# Mutations in an antibody Fv modeled against a Herpetosiphon protein

The target was a putative restriction endonuclease domain-containing protein from Herpetosiphon.

Target sequence: MPTQRLIDLEHFLQADFQHAELVQGVVQPVSPVQLQHSLIVTKLLVSLSLWNQTQTQPGLVGTELGFILGPNTLRAADVFFINSNQLGQQQSGDRYWQGAPSLAVEVISPNERAIDVEEKINDYLAANLQLMWIIYPRLGSVHQIEPTQPRRILGLNDCLEHARILPQFVVPIRELLS

Starting Fv, with heavy (HC) and light (LC) chains each numbered sequentially: VH: QVQLQESGPGLVAPSQSLSITCTVSGFSLTSYEVNWVRQPPGKGLEWLGMIETDGTTSYNSALKSRLSISKDNSKSQVFLKMNSLHTDDTARYYCARLTDIGFDYWGQGTTLTVSS VL: DIVLTQSPASLSASVGETVTITCRASGNIVFWLAWYQQKQGKSPQLLVYYTSNLADGVPSRFSGSGSGTQYSLKINSLQPEDFGSYYCQHIYDEFLTFGGGTKLEIK

A model of the two together, with the target as the first chain:
């Protein structure tokens, strides 16, 4: 068996890999998540969805959508928001989203390696992602990542919020992680 | 509750091989990585290697040619093998569980003495 | 492998003093640094994770800081139970190396 097999994006899409990402041509399976991860994703998804419906021009909020971030890179986000101003370039009926969302959220499991998480962050930033939240439930923290800004590390006494990307959206981190 | 326990031969002659077993309970080897660390008497901690959930191994570069880590998920056991022992390998050997916060649980360690 | 250079190797201090231990990485580890305390005859115990977070039960007189390649552990107002050995470790990649250790002894 080959130790690593590279495929291009077109082949990856045609093969219909389930629960997998494409990282620089390497197919990477995604394991099933644990209960805490699922509950955090659900809470954030509900909060974002309700907020989105209050916006003058609602965007898209969802979970587990694939994003084509580069020539041979497709990543999935646990939660995403796509601003309404990005919808004009959207291909209706397409299986995956071309480019990065406005917000990508990752909820980290205990056994994930830091270098792999940092690589995913770099893939999104290279595709011009504007806001990313990396939620570390066991650390009790959220890393807020923006282009050209120092990373912010938010704790249990902080809120998830961003005036430009998510106007009037506020979620207390303690409630999200509880 | 999470526990790790090392067991090994205690005393081994130079040039021979070491085999130490780490038995874990309270978690599955399919969900967490396990690491081996040693500490010579009066000296610091030296990371030896890791076995990941899928069986992938990584080793301390200075010791890689002599180390082998394997596991049996169904028996909840992780195995450390070291070949071509010399007296400098005398140490206390630990296994530890890795999480996103570090090595959160350690075994009590088992002492290996390498002497004739 | 990323090499962690820990200093000082040993330190003598009195109860009530404040001490600082440093850990320098040969490459950027992006805050993925842990500190361990080891009392004589015992297994190491996690003290600080992700640079500055205290493990459960660790007194607030301990604090960690740093970024990039430079990290430190500070112990304010030393207590008798704080004497022992301290190790830094990174968990950034698959080579989870330790610093050389610092032995903190009572003066």
């Amino acid at each position: 068996m080959p130790t690593q097999r590279l495929i291009d994006l077109e082949h990856f899409l045609q093969a219909d890999f389930q629960h997998a990402e494409l990282v620089q041509g390497v197919v990477q399976p995604v394991s099933p998540v644990q209960l805490q991860h699922s509950l955090i994703v659900t809470k954030l998804l509900v909060s974002l969805s309700l907020w989105n419906q209050t916006q003058t021009q609602p965007g898209l909020v969802g979970t587990e959508l694939g994003f084509i971030l580069g020539p041979n890179t497709l990543r999935a986000a646990d939660v995403f928001f796509i601003n309404s101003n990005q919808l004009g370039q959207q291909q209706s009926g397409d299986r995956y989203w071309q480019g990065a969302p406005s917000l990508a959220v990752e909820v980290i499991s205990p056994n994930e390696r830091a270098i792999d998480v940092e690589e995913k962050i770099n893939d999104y930033l290279a595709a011009n992602l504007q806001l990313m939240w990396i939620i570390y439930p066991r650390l009790g923290s959220v890393h807020q990542i923006e282009p050209t800004q120092p990373r912010r590390i938010l704790g249990l006494n902080d809120c998830l919020e961003h005036a430009r990307i998510l106007p009037q959206f506020v979620v207390p981190i303690r409630e999200l992680l509880s | 509750q999470v526990q790790l326990q090392e067991s090994g031969p205690g005393l081994v002659a130079p040039s021979q091989s070491l085999s130490i077993t780490c038995t874990v309970s309270g978690f599955s080897l399919t969900s967490y990585e396990v690491n081996w660390v040693r500490q010579p008497p009066g000296k610091g901690l030296e990371w030896l290697g890791m076995i990941e959930t899928d069986g992938t191994t990584s080793y301390n570069s200075a010791l890689k040619s002599r180390l082998s880590i394997s596991k049996d998920n169904s028996k909840s056991q992780v195995f450390l093998k070291m070949n071509s022992l010399h007296t400098d390998d005398t140490a206390r050997y630990y296994c530890a569980r890795l999480t996103d916060i570090g090595f959160d649980y350690w075994g009590q360690g088992t002492t290996l003495t390498v002497s004739s | 492998d990323i090499v962690l250079t820990q200093s000082p190797a040993s330190l003598s201090a009195s109860v009530g003093e404040t001490v600082t231990i440093t850990c320098r990485a040969s490459g950027n580890i992006v805050f993925w640094l842990a500190w361990y305390q080891q009392k004589q005859g015992k297994s190491p115990q996690l003290l600080v994770y992700y640079t500055s977070n205290l493990a459960d039960g660790v007194p607030s007189r301990f604090s960690g800081s740093g970024s990039g390649t430079q990290y430190s552990l500070k112990i304010n107002s030393l207590q008798p139970e704080d004497f022992g050995s301290y190790y830094c470790q990174h968990i950034y990649d698959e080579f989870l190396t330790f610093g050389g250790g610092t032995k903190l002894e009572i003066k």

All structures were computed, and every effect on binding is a prediction rather than a measurement.

## 1. HC D100L and LC E94W

Together, HC D100L and LC E94W reduced predicted binding. In the starting baseline, HC D100 (CDR-H3) shared a backbone hydrogen bond with target P110, and LC E94 (CDR-L3) formed a salt bridge with target R113. Both mutations exchanged an acid for a hydrophobic side chain, but the variant could not be placed reliably, and their effects were not separable.

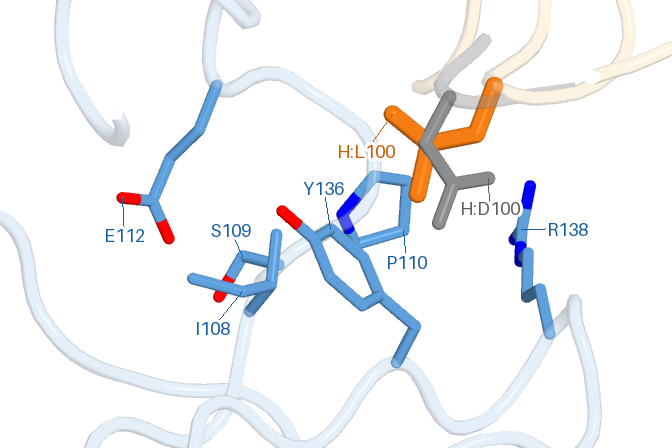
HC D100L near target P110, Y136 and R138, with the old side chain gray, the new one orange and target residues blue. In every panel, a dashed line is a polar contact in that particular model; a bond that most other predictions lack is treated as absent in the text.

## 2. LC E94D

LC E94D gave a predicted loss. Aspartate kept the charge but shortened the side chain, possibly leaving it poorly positioned for target R113. The modeled complex was too uncertain to confirm this.

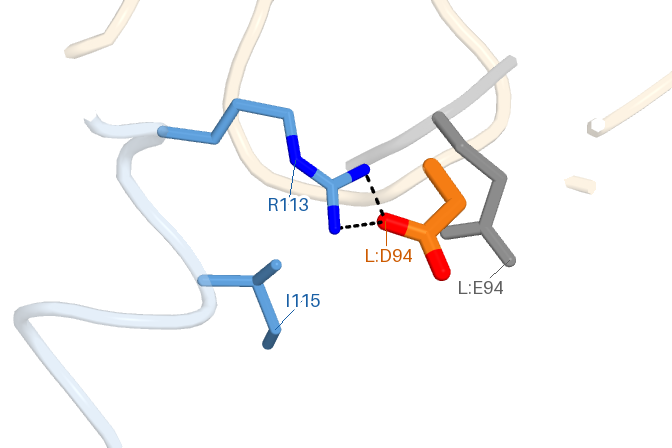
LC E94D with target R113 and I115.

## 3. LC Y92Q and LC E94Q

Computed binding went down with LC Y92Q and LC E94Q. LC Y92 (CDR-L3) had rested against helical target residue I115 and hydrogen-bonded to its backbone. Glutamine could retain a backbone bond, so lost aromatic packing was a plausible cost. However, LC position 94 was neutralized at the same time, and no dependable pose emerged.

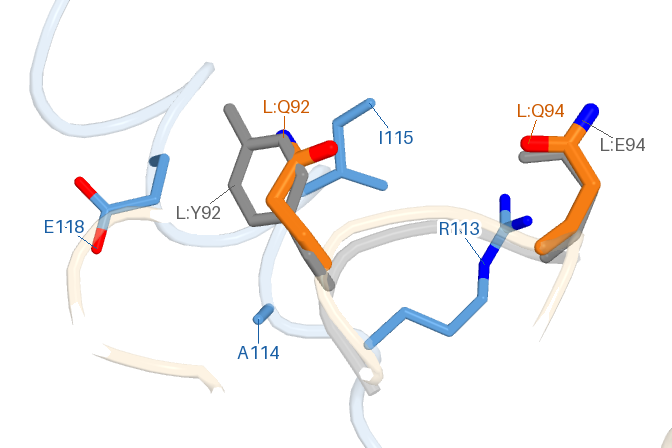
LC Y92Q and LC E94Q, superimposed on the baseline pose, with target R113, A114, I115 and E118.

## 4. HC T53R

Predicted binding was reduced by HC T53R. This CDR-H2 threonine had only grazed target loop residue N111. A long, charged arginine may have been hard to accommodate, although its contacts could not be established.

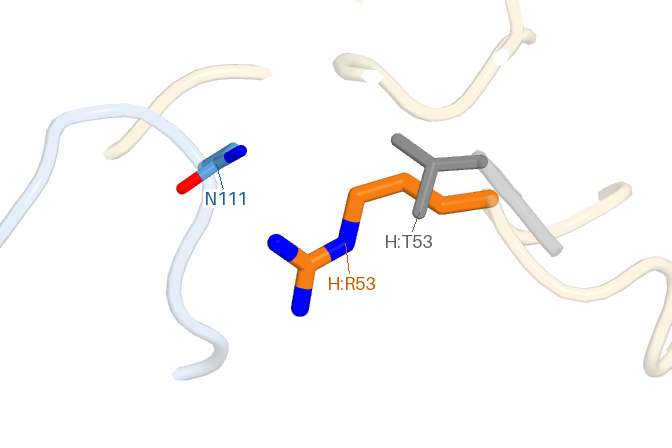
HC T53R beside target N111.

## 5. HC D100H

HC D100H produced a predicted loss. The original bond to target P110 used backbone atoms and did not explain the result. Removing negative charge near target R138 may have mattered, but the variant's placement was uncertain.

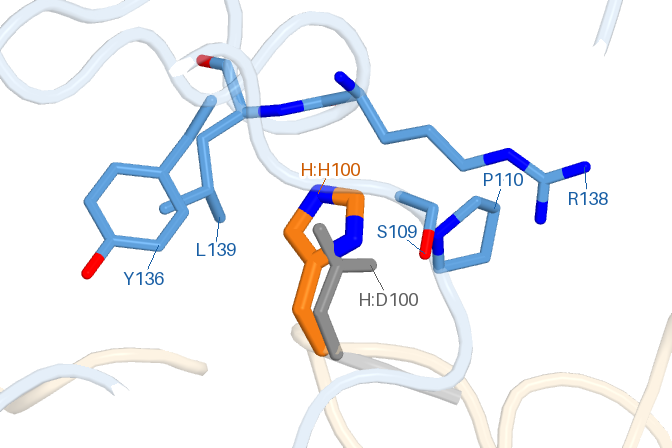
HC D100H with target P110, Y136, R138 and L139.

## 6. LC E94R

LC E94R improved predicted binding and was carried into the baseline. In place of the salt bridge to target R113, the arginine packed against that residue and paired with target D116.

Elsewhere, HC E33 gained a salt bridge to target R113 and HC D100 to target R138. LC Y92 gained packing against target A114, while LC Y50 lost its packing against target I153. The benefit may therefore have come from a wider rearrangement that matched HC acids with the target's arginines.

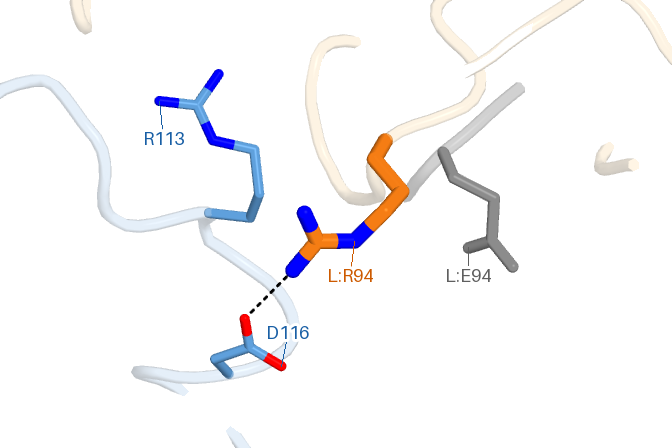
LC E94R with target R113 and D116.

## 7. LC Y92N

LC Y92N caused a large predicted loss. In the new baseline, the tyrosine lay against target A114, I115 and E118, with backbone hydrogen bonds to A114 and I115. A small, polar asparagine probably could not cover this helical surface, though the model gave no trustworthy arrangement.

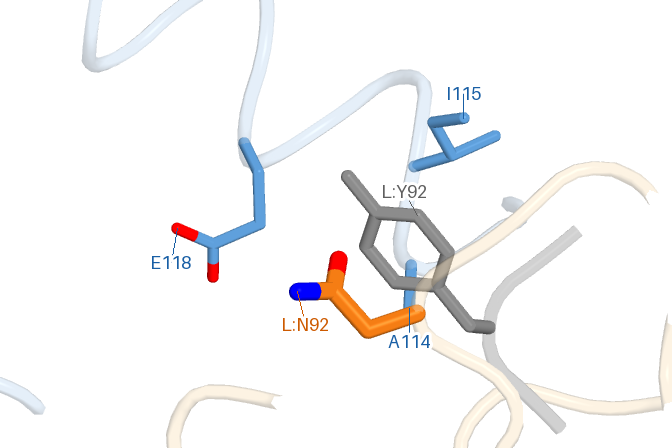
LC Y92N with target A114, I115 and E118.

## 8. HC E52D, LC Y50E and LC I91F

Computed binding went down sharply with HC E52D, LC Y50E and LC I91F. LC Y50 (CDR-L2) had packed against target strand residue H143, whereas HC E52 (CDR-H2) and LC I91 (CDR-L3) only brushed target N111 and A114, respectively. Losing the tyrosine ring or adding bulk near the helix could have contributed, but the pose was unresolved and no mutation was isolated.

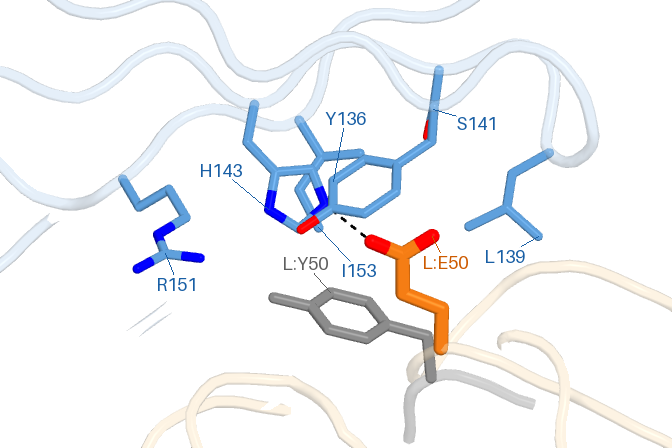
LC Y50E with target Y136, L139, H143, R151 and I153.

## 9. LC Y50F, LC I91L and LC Y92F

The combination of LC Y50F, LC I91L and LC Y92F reduced predicted binding. LC F50 still met target H143, and LC L91 remained marginal to target A114. LC F92 kept its contacts with target I115 and E118 but lost both packing and the backbone hydrogen bond with A114. Even these conservative mutations may have shifted CDR-L3 against the helix; which was responsible remained unclear.

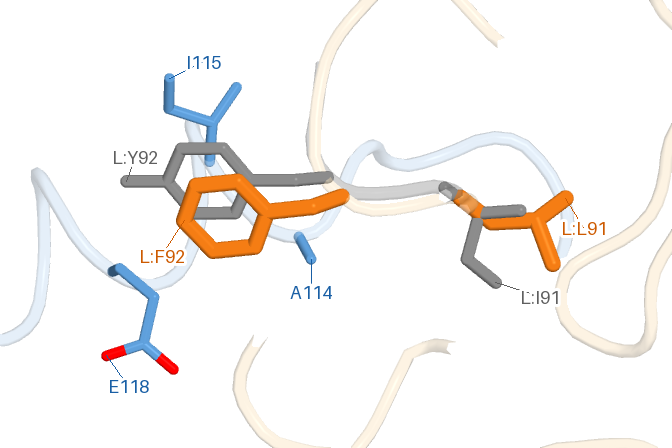
LC Y92F and LC I91L with target A114, I115 and E118.

## 10. HC T99S and LC D93W

A large predicted loss followed HC T99S and LC D93W. HC T99 (CDR-H3) had made only glancing contact with target R138, while LC D93 (CDR-L3) lay against target I115. Tryptophan might have crowded the neighboring backbone bonds, but without a reliable complex, neither mutation could be singled out.

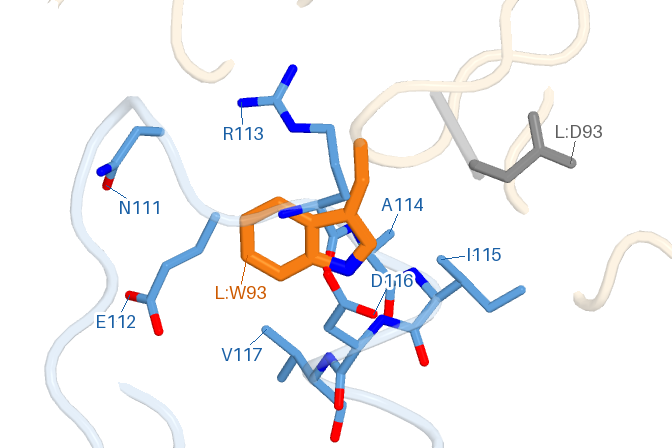
LC D93W, superimposed on the baseline pose, with target residues N111 through V117.

## 11. HC T99I, HC D100E and LC W32Y

Computed binding went up with HC T99I, HC D100E and LC W32Y, and all three entered the baseline. HC I99 packed against target L139, a hydrophobic pairing that threonine had lacked. HC E100 retained the salt bridge to target R138 and contact with L139, and the longer side chain also reached Y136.

In CDR-L1, LC Y32 preserved packing against target A114 and the hydrogen bond to E118. It traded packing against target Y136 for E118, against which LC Y92 no longer packed. Better coverage around target L139 with polar bonds intact was a plausible explanation, but the gain belonged to the set.

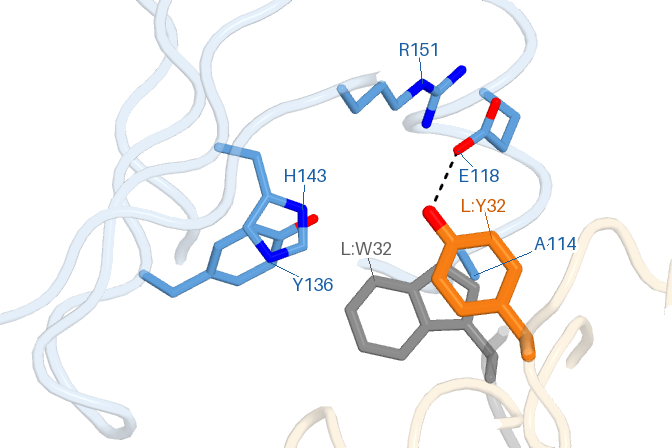
LC W32Y with target A114, E118 and Y136.

## 12. LC Y92W and LC R94E

LC Y92W and the reversion LC R94E yielded a predicted gain, and both were retained. LC W92 kept the backbone bonds and packing with target A114 and I115, and also packed against E118. LC R94 had by now only packed against target R113, and the restored glutamate scarcely reached it. The larger ring's coverage of the helix may have helped, although it was not tested alone.

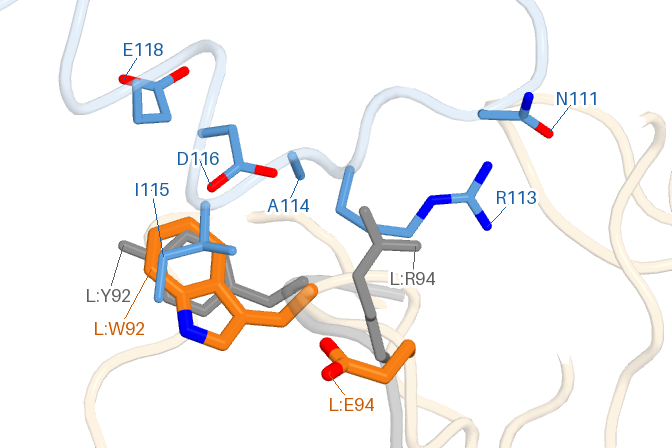
LC Y92W and LC R94E with target R113, A114, I115, D116 and E118.

## 13. HC E100F

Predicted binding was greatly reduced by HC E100F. Phenylalanine kept contact with target Y136 and added I108, E112, R113, A114 and V117, but gave up L139 and the R138 salt bridge. HC M50 gained packing against target R113 and LC Y50 against target I153, while LC W92 lost its backbone bond to target A114. The broader packing apparently did not compensate for the lost polar interactions.

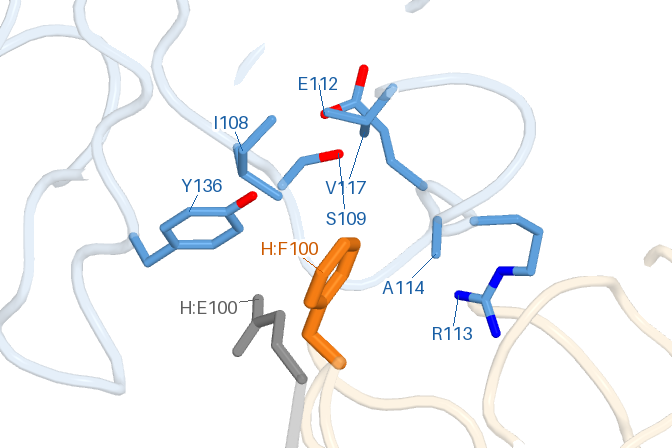
HC E100F with target I108, E112, R113, A114, V117 and Y136.

## 14. HC T30Q

HC T30Q left predicted binding essentially unchanged and was not retained. Both residues at this CDR-H1 position hydrogen-bonded to target Q34 through the backbone, which probably explained the tolerance.

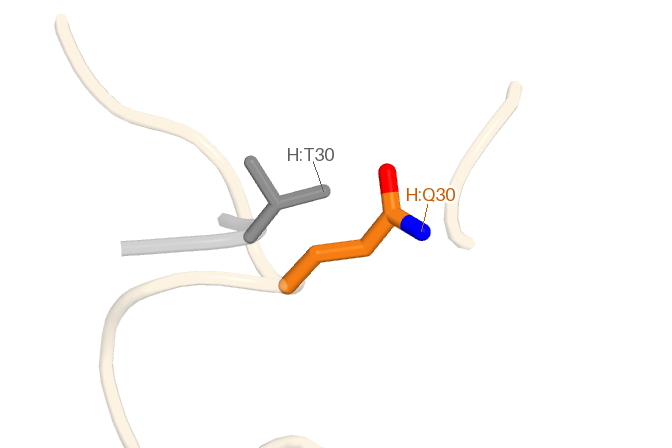
HC T30Q, with no target residue near enough to be drawn.

## 15. HC E33Q

With HC E33Q, computed binding stayed about level, and the baseline was kept. HC E33 (CDR-H1) had packed against target P110 and formed salt bridges with R113 and R138. Glutamine instead hydrogen-bonded to target R138 and the P110 backbone. LC E94 gained packing and a salt bridge with target R113, while HC T53 lost packing against target P110. The new interactions may have offset those lost.

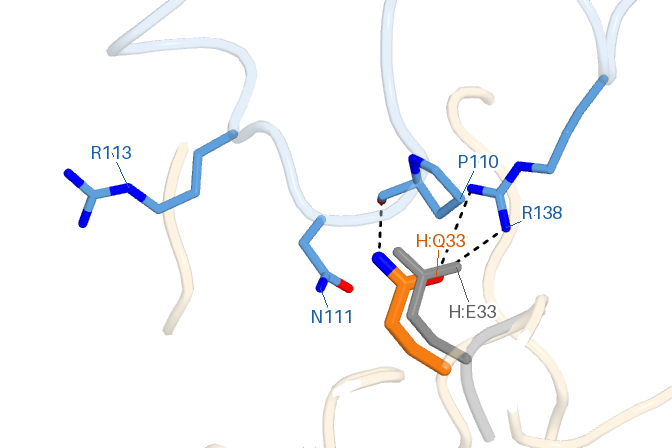
HC E33Q with target P110, N111, R113 and R138.

## Final design and target preferences

Variant 12 was the best design, with a confidently modeled interface and a large predicted gain over the start. It carried HC T99I, HC D100E, LC W32Y and LC Y92W.

Final sequence: VH: QVQLQESGPGLVAPSQSLSITCTVSGFSLTSYEVNWVRQPPGKGLEWLGMIETDGTTSYNSALKSRLSISKDNSKSQVFLKMNSLHTDDTARYYCARLIEIGFDYWGQGTTLTVSS VL: DIVLTQSPASLSASVGETVTITCRASGNIVFYLAWYQQKQGKSPQLLVYYTSNLADGVPSRFSGSGSGTQYSLKINSLQPEDFGSYYCQHIWDEFLTFGGGTKLEIK

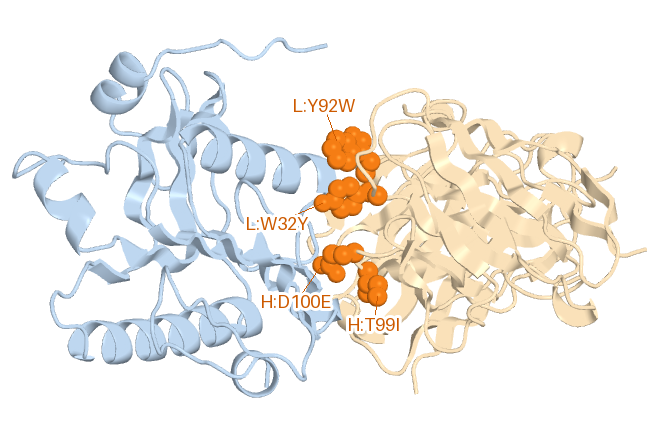
The final complex, with the target pale blue, the binder pale orange and side chains differing from the start as orange spheres.

At the target helix bearing A114, I115 and E118, the predictions favored a large aromatic residue at LC 92, with its backbone bonds intact, and a hydrogen-bonding aromatic at LC 32. Around target Y136, R138 and L139, they favored an acid at HC 100 between hydrophobic HC I99 and I101. HC E33 engaged target R113 and R138, although glutamine was tolerated. HC E52 and T53 met target N111, while aromatic LC F31 and Y50 covered target R151 and H143, respectively.

The predictions disfavored replacing the HC 100 acid, even for more packing, or placing smaller polar residues at LC 92 or arginine at HC 53. Added bulk at LC 91 or 93 and an acid at LC 50 also fared poorly, but were tested only in combinations. LC 94 followed no simple charge rule, and its preferred side chain appeared to depend on the surrounding interface.